User: The target is a YbaB/EbfC family nucleoid-associated protein from Nocardiaceae.

Target sequence: MAHTRRRRYQACRVIQAPTGGLVDYLDDWNAEQRELAIKWRRKNADLRTALAAIEVRTTSPNGEIGVTVDGQGNVTNVRLTPQGLRVGDARLSQVMLETIQRAQGEARRKADEAARPYTSDPDAVTAKKALHDLLGNPPADE

Starting minibinder: SAKEEVDELFKEMKEMAKELGGAGSKELKEIEELEKTVKKKAKSEIDYKKILFILYNAFLFILI

Structure prediction before any mutation:
């Protein structure tokens, strides 16, 4: 019995075929698996698109440098100003590192926000618990 | 078979993790560790069918 309303991971659902319709059961099962796979890939594509849209533009407090960071935290652009070129190499290096780190932190927060609808989904939470339970209790037959 | 489908799904998940976070990403490492655990603990076709169903419903939780 597969997962029912009483338990989401009811283990026998996929093995207990209806006796009177084997061909129809196999076609229905295949269609269900295909639909699950399509939905799975669509959700992945939607999240990938949302993550690809993340672009963080951050400037240092005094305007010495601007940086752009993508959703993966990669620095994709660095902009210097005449003011920044006047502060000397040691100060400019410090401001650049601090600005990059702040931009990366913001990009990380935006990525977490984009993912939250998927990670807070009750079905996903239930599936994670079922997976943990399955893997925490190994099969008796070793 | 369900084992072959789970193997292919892990391959797809790893490819997506590399695309989103790069080859050394935390997400890729988590998927690889999960795959190792599944191969160690899953021994029957029934085990793999449960895992396949769970993975399709868990969706992105594994990637994050």
């Amino acid at each position: 019995m597969a997962h029912t309303r009483r338990r989401r991971y009811q283990a026998c659902r996929v093995i207990q075929a209806p006796t009177g319709g084997l061909v129809d059961y196999l076609d229905d099962w295949n269609a269900e698996q295909r639909e699950l796979a399509i939905k799975w890939r669509r959700k992945n594509a939607d999240l990938r698109t949302a993550l690809a849209a993340i672009e963080v533009r951050t400037t240092s407090p005094n305007g010495e440098i601007g940086v752009t960071v993508d959703g993966q935290g990669n620095v994709t652009n660095v902009r210097l100003t005449p003011q920044g070129l006047r502060v000397g190499d040691a100060r400019l290096s410090q401001v650049m590192l601090e600005t990059i780190q702040r931009a990366q932190g913001e990009a990380r927060r935006k990525a977490d926000e984009a993912a939250r609808p998927y990670t807070s989904d009750p079905d996903a939470v239930t599936a994670k618990k079922a997976l943990h339970d399955l893997l925490g209790n190994p099969p008796a037959d070793e | 078979s369900a084992k072959e489908e789970v193997d292919e799904l892990f391959k797809e998940m790893k490819e997506m993790a590399k695309e989103l976070g790069g080859a050394g990403s935390k997400e890729l490492k988590e998927i690889e560790e999960l795959e190792k655990t599944v191969k160690k603990k899953a021994k029957s076709e029934i085990d793999y069918k449960k895992i396949l169903f769970i993975l399709y419903n868990a969706f992105l939780f594994i990637l994050i």

Model: All structures and binding changes here are computed predictions for each variant, with nothing measured.

User: The first round is L34T. The binder's L34, in helix 2, rests against the target's L131 and L135. Is it correct to say that this variant outperforms the starting design?

Model: Incorrect; it is predicted to underperform, and the binder cannot be placed reliably. Threonine is shorter and more polar than leucine, so it probably covers those target leucines poorly. The starting design remains the running best.

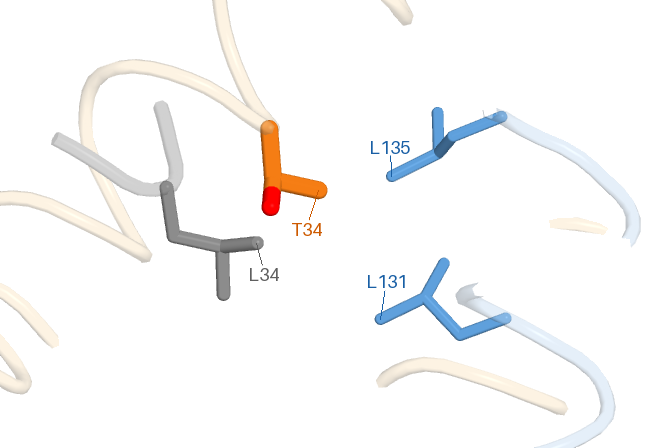
L34T near the target's L131 and L135, with the old side chain gray, the new one orange and target residues blue. Dashes in these pictures mark polar contacts in a single prediction; the description keeps to bonds found in a majority of the models.

User: Briefly: A58P and binding? The binder's A58, in helix 3, lies against the target's A127.

Model: It impairs predicted binding and leaves the docking uncertain. Proline lacks the backbone NH that a helix needs, so it likely distorts this stretch of the binding face.

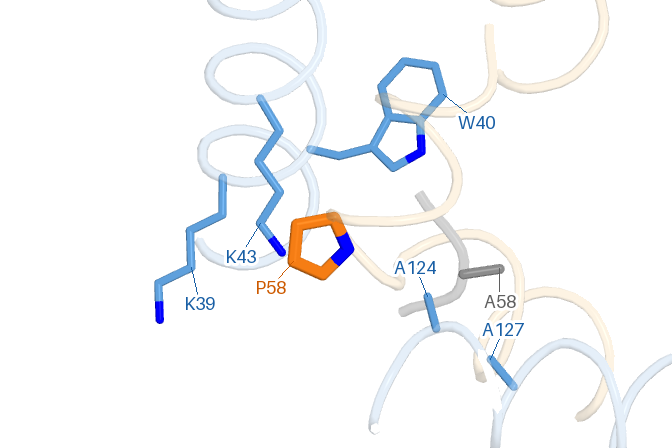
A58P laid onto the earlier design's pose, with target residues W40, K43 and A127.

User: Should T37Q with N57K be considered a gain-of-binding variant? The binder's T37 contacts the target's L135, while N57 grazes the target's D123, A124 and A127.

Model: Yes, it gains predicted binding and becomes the running best. Q37 only brushes L135, but K57 reaches the target's L36. The binder shifts, bringing its F53 against the target's Q33 and L36 while giving up contacts made by its M16, I51 and F61. The new seating may explain the gain, though neither substitution can be credited alone.

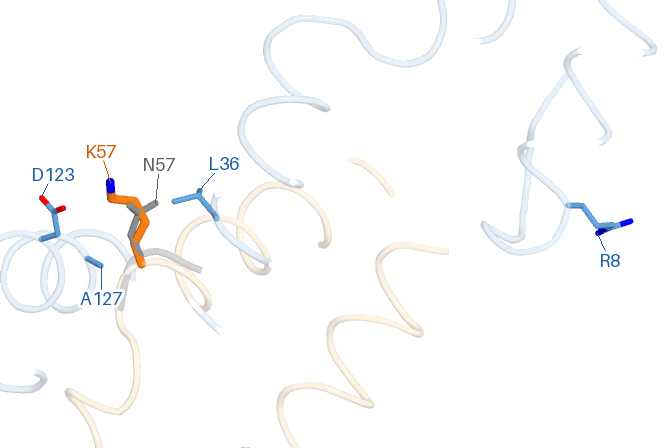
N57K with the target's L36, D123 and A127.

User: Next come S1T, E4Q and L55A together. The binder's S1 and E4 have no lasting target contact, and L55 skims the target's W40 and L131. Does this outperform the running best?

Model: No, it is predicted to underperform by a wide margin, with no dependable docking. Trimming L55 may remove hydrophobic support for helix 3, but the three effects cannot be separated.

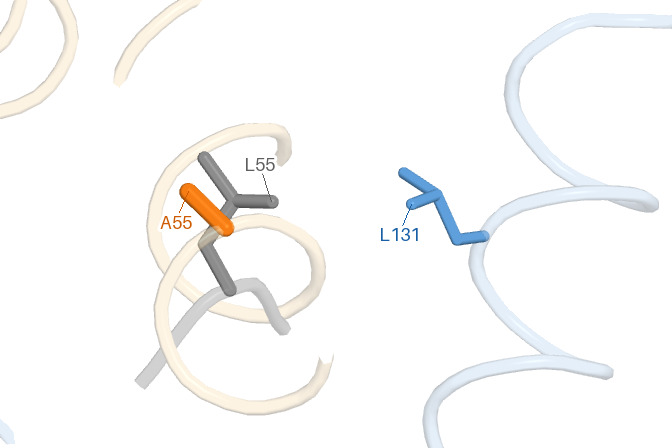
L55A laid onto the earlier design's pose, beside the target's L131.

User: What about E27D, Y56F and F59Y? The binder's E27 stays clear of the target, Y56 meets the target's L36, A37 and W40, and F59 meets its W40, K43, N44 and Y118.

Model: They impair predicted binding, and the complex is unresolved. One ring loses a hydroxyl, and another gains one that may be costly to bury. Either could matter, as could aspartate's weaker preference for helices.

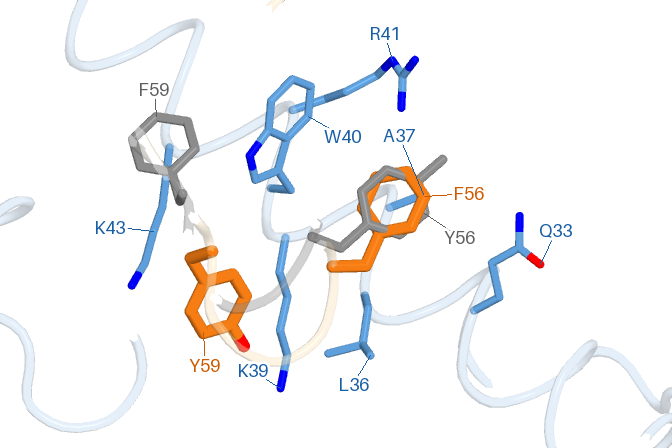
F59Y and Y56F with the target's L36, A37, W40 and K43.

User: Is G21Q a gain-of-binding variant? The binder's G21, in helix 1, just reaches the target's R108.

Model: No, it loses predicted binding, and no reliable placement emerges. Glutamine adds bulk and restricts the backbone, which may be awkward in this particular design, but the contacts offer little explanation.

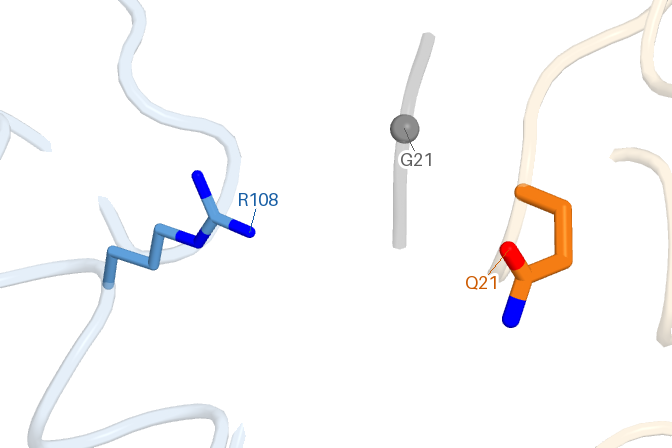
G21Q beside the target's R108.

User: Is it correct that S1L, F59T and F61D together outperform the running best? The binder's S1 is free of the target, F59 touches the target's W40, K43, N44 and Y118, and F61 touches its K128.

Model: Incorrect; the variant is predicted to underperform, with its position on the target uncertain. Replacing two aromatic rings with small polar groups plausibly strips away too much hydrophobic surface, although no substitution is isolated.

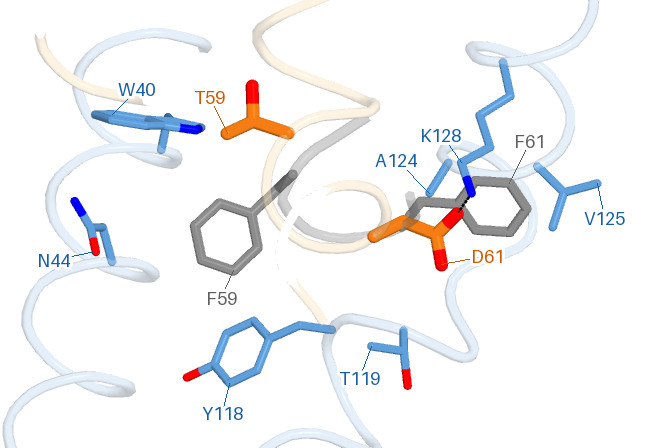
F59T and F61D with the target's W40, N44, Y118 and K128.

User: Briefly: Q37E and binding? The binder's Q37 brushes the target's L135.

Model: Essentially no predicted effect, so Q37 stays. E37 makes the same glancing contact, suggesting that this position is exposed enough to accept a charge.

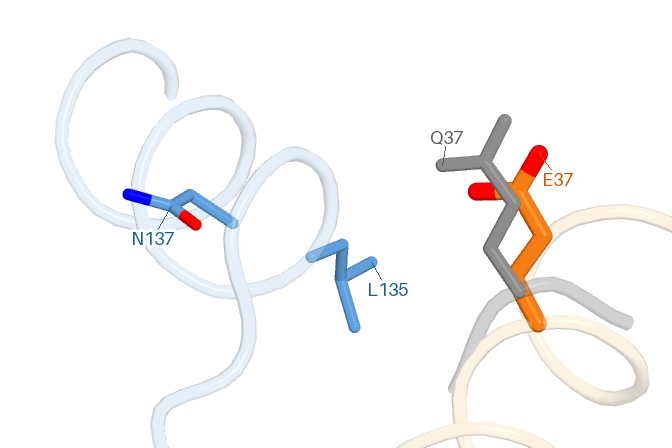
Q37E near the target's L135 and N137.

User: Should L60V count as a gain of binding? The binder's L60, in helix 3, has only a light contact with the target's T119.

Model: Yes, it gains predicted binding and becomes the running best. V60 nestles against the target's L47, Y118 and T119 as the binder shifts. The binder's L34 and Q37 settle onto the target's L135, and its K41 hydrogen-bonds to the target's L134 backbone. In exchange, its L9 and E12 leave the target's W40, and its V38 leaves L135. The shorter side chain probably lets helix 3 sit more snugly.

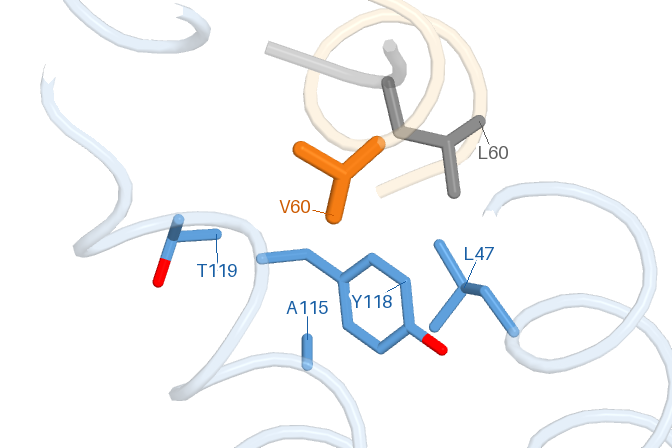
L60V with the target's L47, Y118 and T119.

User: This round combines I46P, Y56Q and I64M. The binder's I46 has no persistent contact, and I64 touches the target's A115. Y56 lies against the target's A37, W40 and R41, hydrogen-bonding to R41 and, through backbone, to N44. Does the variant outperform the running best?

Model: No, its predicted binding is far weaker. P46 stays off the target, Q56 touches only the target's L36 and A37, and M64 moves to its T119. The binder shifts, and its Q37 and K41 lose contacts, although its E12 gains a salt bridge with R41. Losing the tyrosine's broad ring and hydrogen bonds is a plausible cause, but is not tested alone.

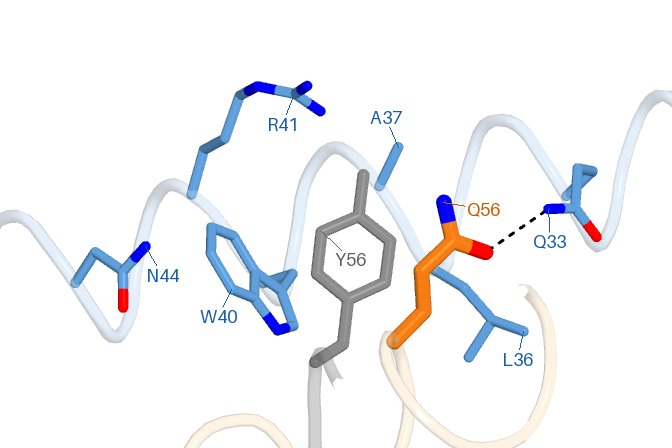
Y56Q with the target's L36, A37, W40, R41 and N44.

User: And G21Q with I46P and I64M? The binder's G21 now skims the target's Q72 and N74, I46 remains clear, and I64 touches the target's A115.

Model: The trio improves predicted binding, and all three enter the running best. Q21 grazes Q72 and P46 makes no stable contact, while M64 spreads across the target's L51, A111 and A115. The binder's L20 leaves L51, and its K41 loses hydrogen bonds to the target's backbone.

Flexible methionine may fill that hydrophobic patch better, though the credit belongs to the combination. Two of these substitutions also appear in the previous round, which casts more suspicion on Y56Q. G21Q hurts the prediction on its own earlier, so its effect may depend on context, or the others may outweigh it.

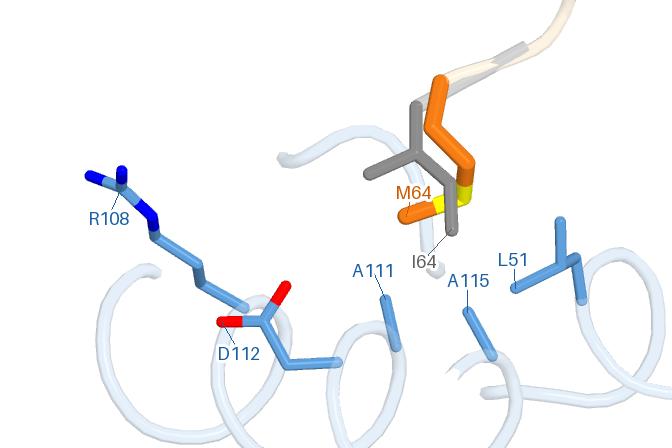
I64M with the target's L51, A111 and A115.

User: Is Q37M with F53D a gain-of-binding variant? The binder's Q37 rests on the target's L135, and F53 covers the target's Q33, L36 and A37.

Model: No, it loses predicted binding. M37 keeps the L135 contact, but D53 hardly reaches Q33 and L36. The binder shifts, its L9 and M13 meeting the target's W40 while its E12 and Y56 lose contacts with the target's R48 and R41, respectively. A short, charged side chain seems ill suited to this largely nonpolar patch, though Q37M may contribute.

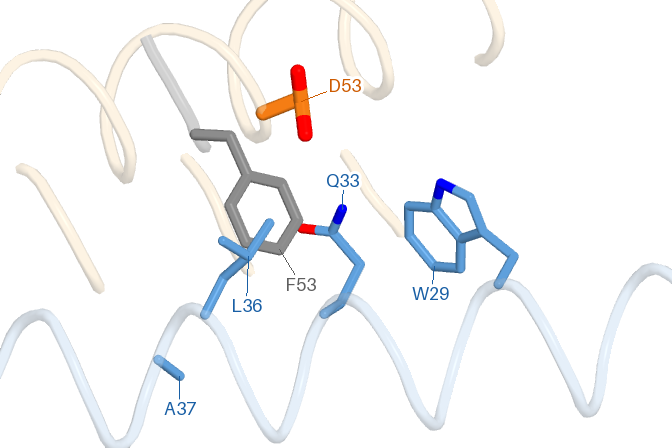
F53D with the target's Q33, L36 and A37.

User: Is it correct that K41M outperforms the running best? The binder's K41 lies along the target's L134 and L135.

Model: Incorrect; predicted performance is on par, and K41 stays. M41 touches the same leucines, which suggests that lysine's hydrocarbon stem matters more here than its charge.

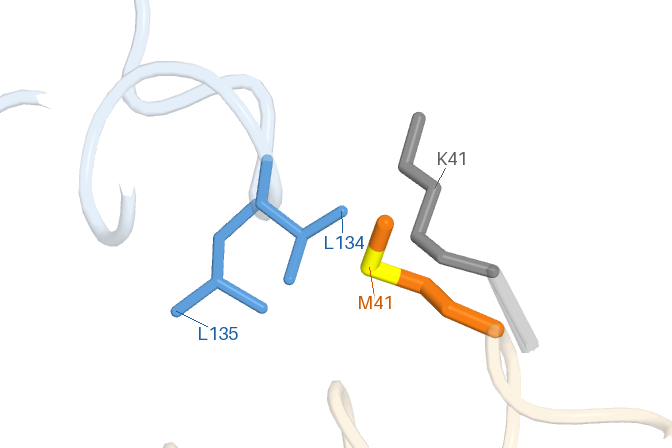
K41M with the target's L134 and L135.

User: Briefly: E12P and binding? The binder's E12, in helix 1, forms a salt bridge with the target's R48.

Model: It severely impairs predicted binding, leaving no trustworthy docking. Proline removes the negative charge and probably kinks the helix, so the loss cannot be assigned to the salt bridge alone.

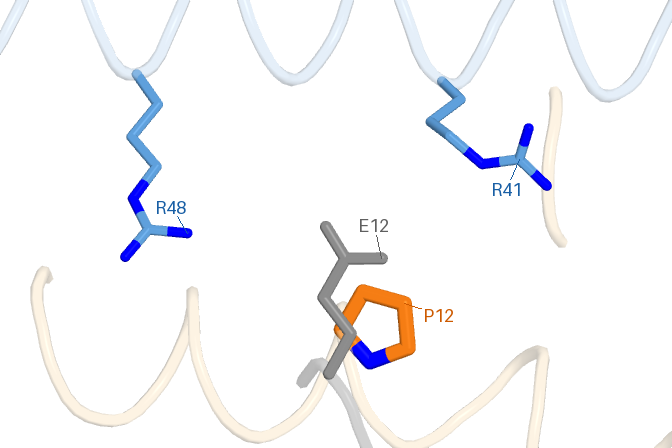
E12P near the target's R41 and R48.

User: Should M16A be considered a gain of binding? The binder's M16, also in helix 1, leans on the target's R48.

Model: Yes, it gains predicted binding and becomes the running best. A16 still touches R48, and the binder's L20 trades the target's Q72 for its L51 and A52. The salt bridge between E12 and R48 disappears. Alanine favors helices, and its small size likely lets L20 reach a more hydrophobic surface.

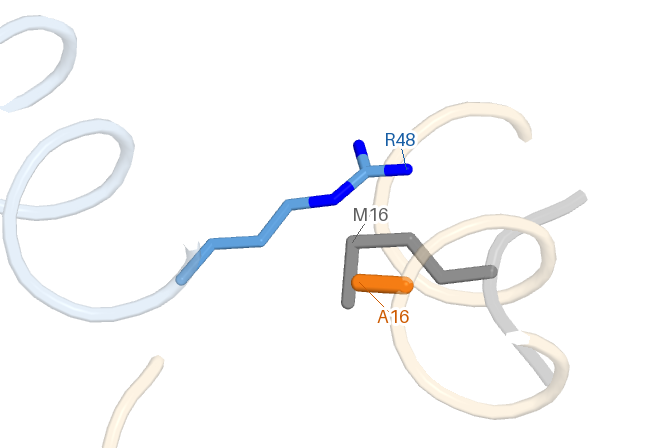
M16A beside the target's R48.

User: Does P46W with F59L outperform the running best? The binder's P46 has no regular target contact, and F59 sits against the target's N44.

Model: No, it is predicted to underperform badly. W46 picks up the target's L26 and W29, L59 still touches N44, and the binder's K41 loses the target's L135. These contacts do not explain so large a drop, and either substitution could be responsible.

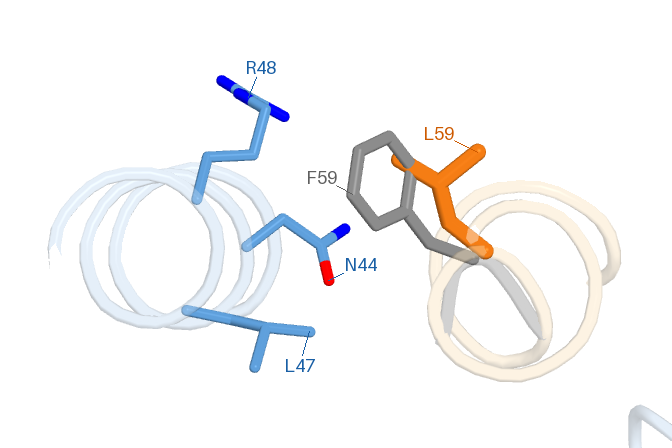
F59L with the target's N44, L47 and R48.

User: Which design is best overall?

Model: The one carrying M16A, G21Q, T37Q, I46P, N57K, L60V and I64M. It is predicted to bind far better than the start, with a confidently modelled interface.

Final sequence: SAKEEVDELFKEMKEAAKELQGAGSKELKEIEELEKQVKKKAKSEPDYKKILFILYKAFVFILM

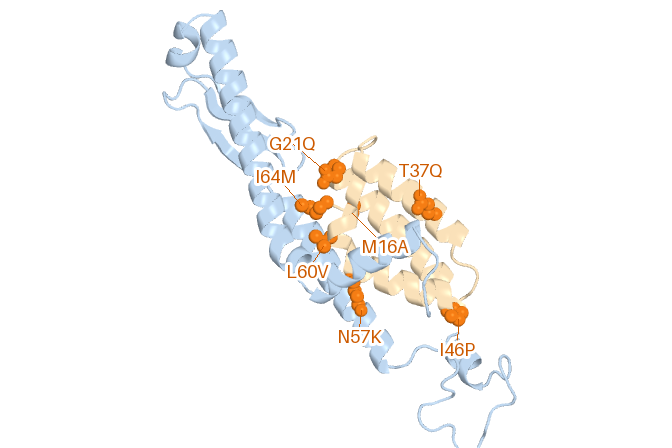
The final complex, with the target pale blue, the binder pale orange and side chains that differ from the start as orange spheres.

User: What does this target want from a binder?

Model: The predictions favor a largely hydrophobic helix 3 at the center. The binder's aromatic F53 and Y56 cover the target's surface from Q33 to R41, with Y56 adding hydrogen bonds. Its F59 meets the target's N44, and its F61 spans T119, A124, V125 and K128. Every variant altering these rings fares worse, though always alongside other substitutions. Compact V60 suits the target's L47, Y118 and T119, while the binder's longer K57 reaches W40, D123 and A127, and its M64 reaches L51, A111 and A115.

On helix 2, the predictions favor leucine at 34 against the target's L131 and L135, with more latitude at 37 and 41. On helix 1, they favor a small residue at 16 and hydrophobic L20, with the binder's E12 and E19 pairing with the target's R41 and R48 in the final model.

They disfavor proline at binder positions 12 and 58, although it is tolerated at 46, away from the target. Avoid small polar replacements for the main hydrophobic contacts, and do not assume that a larger side chain fits better.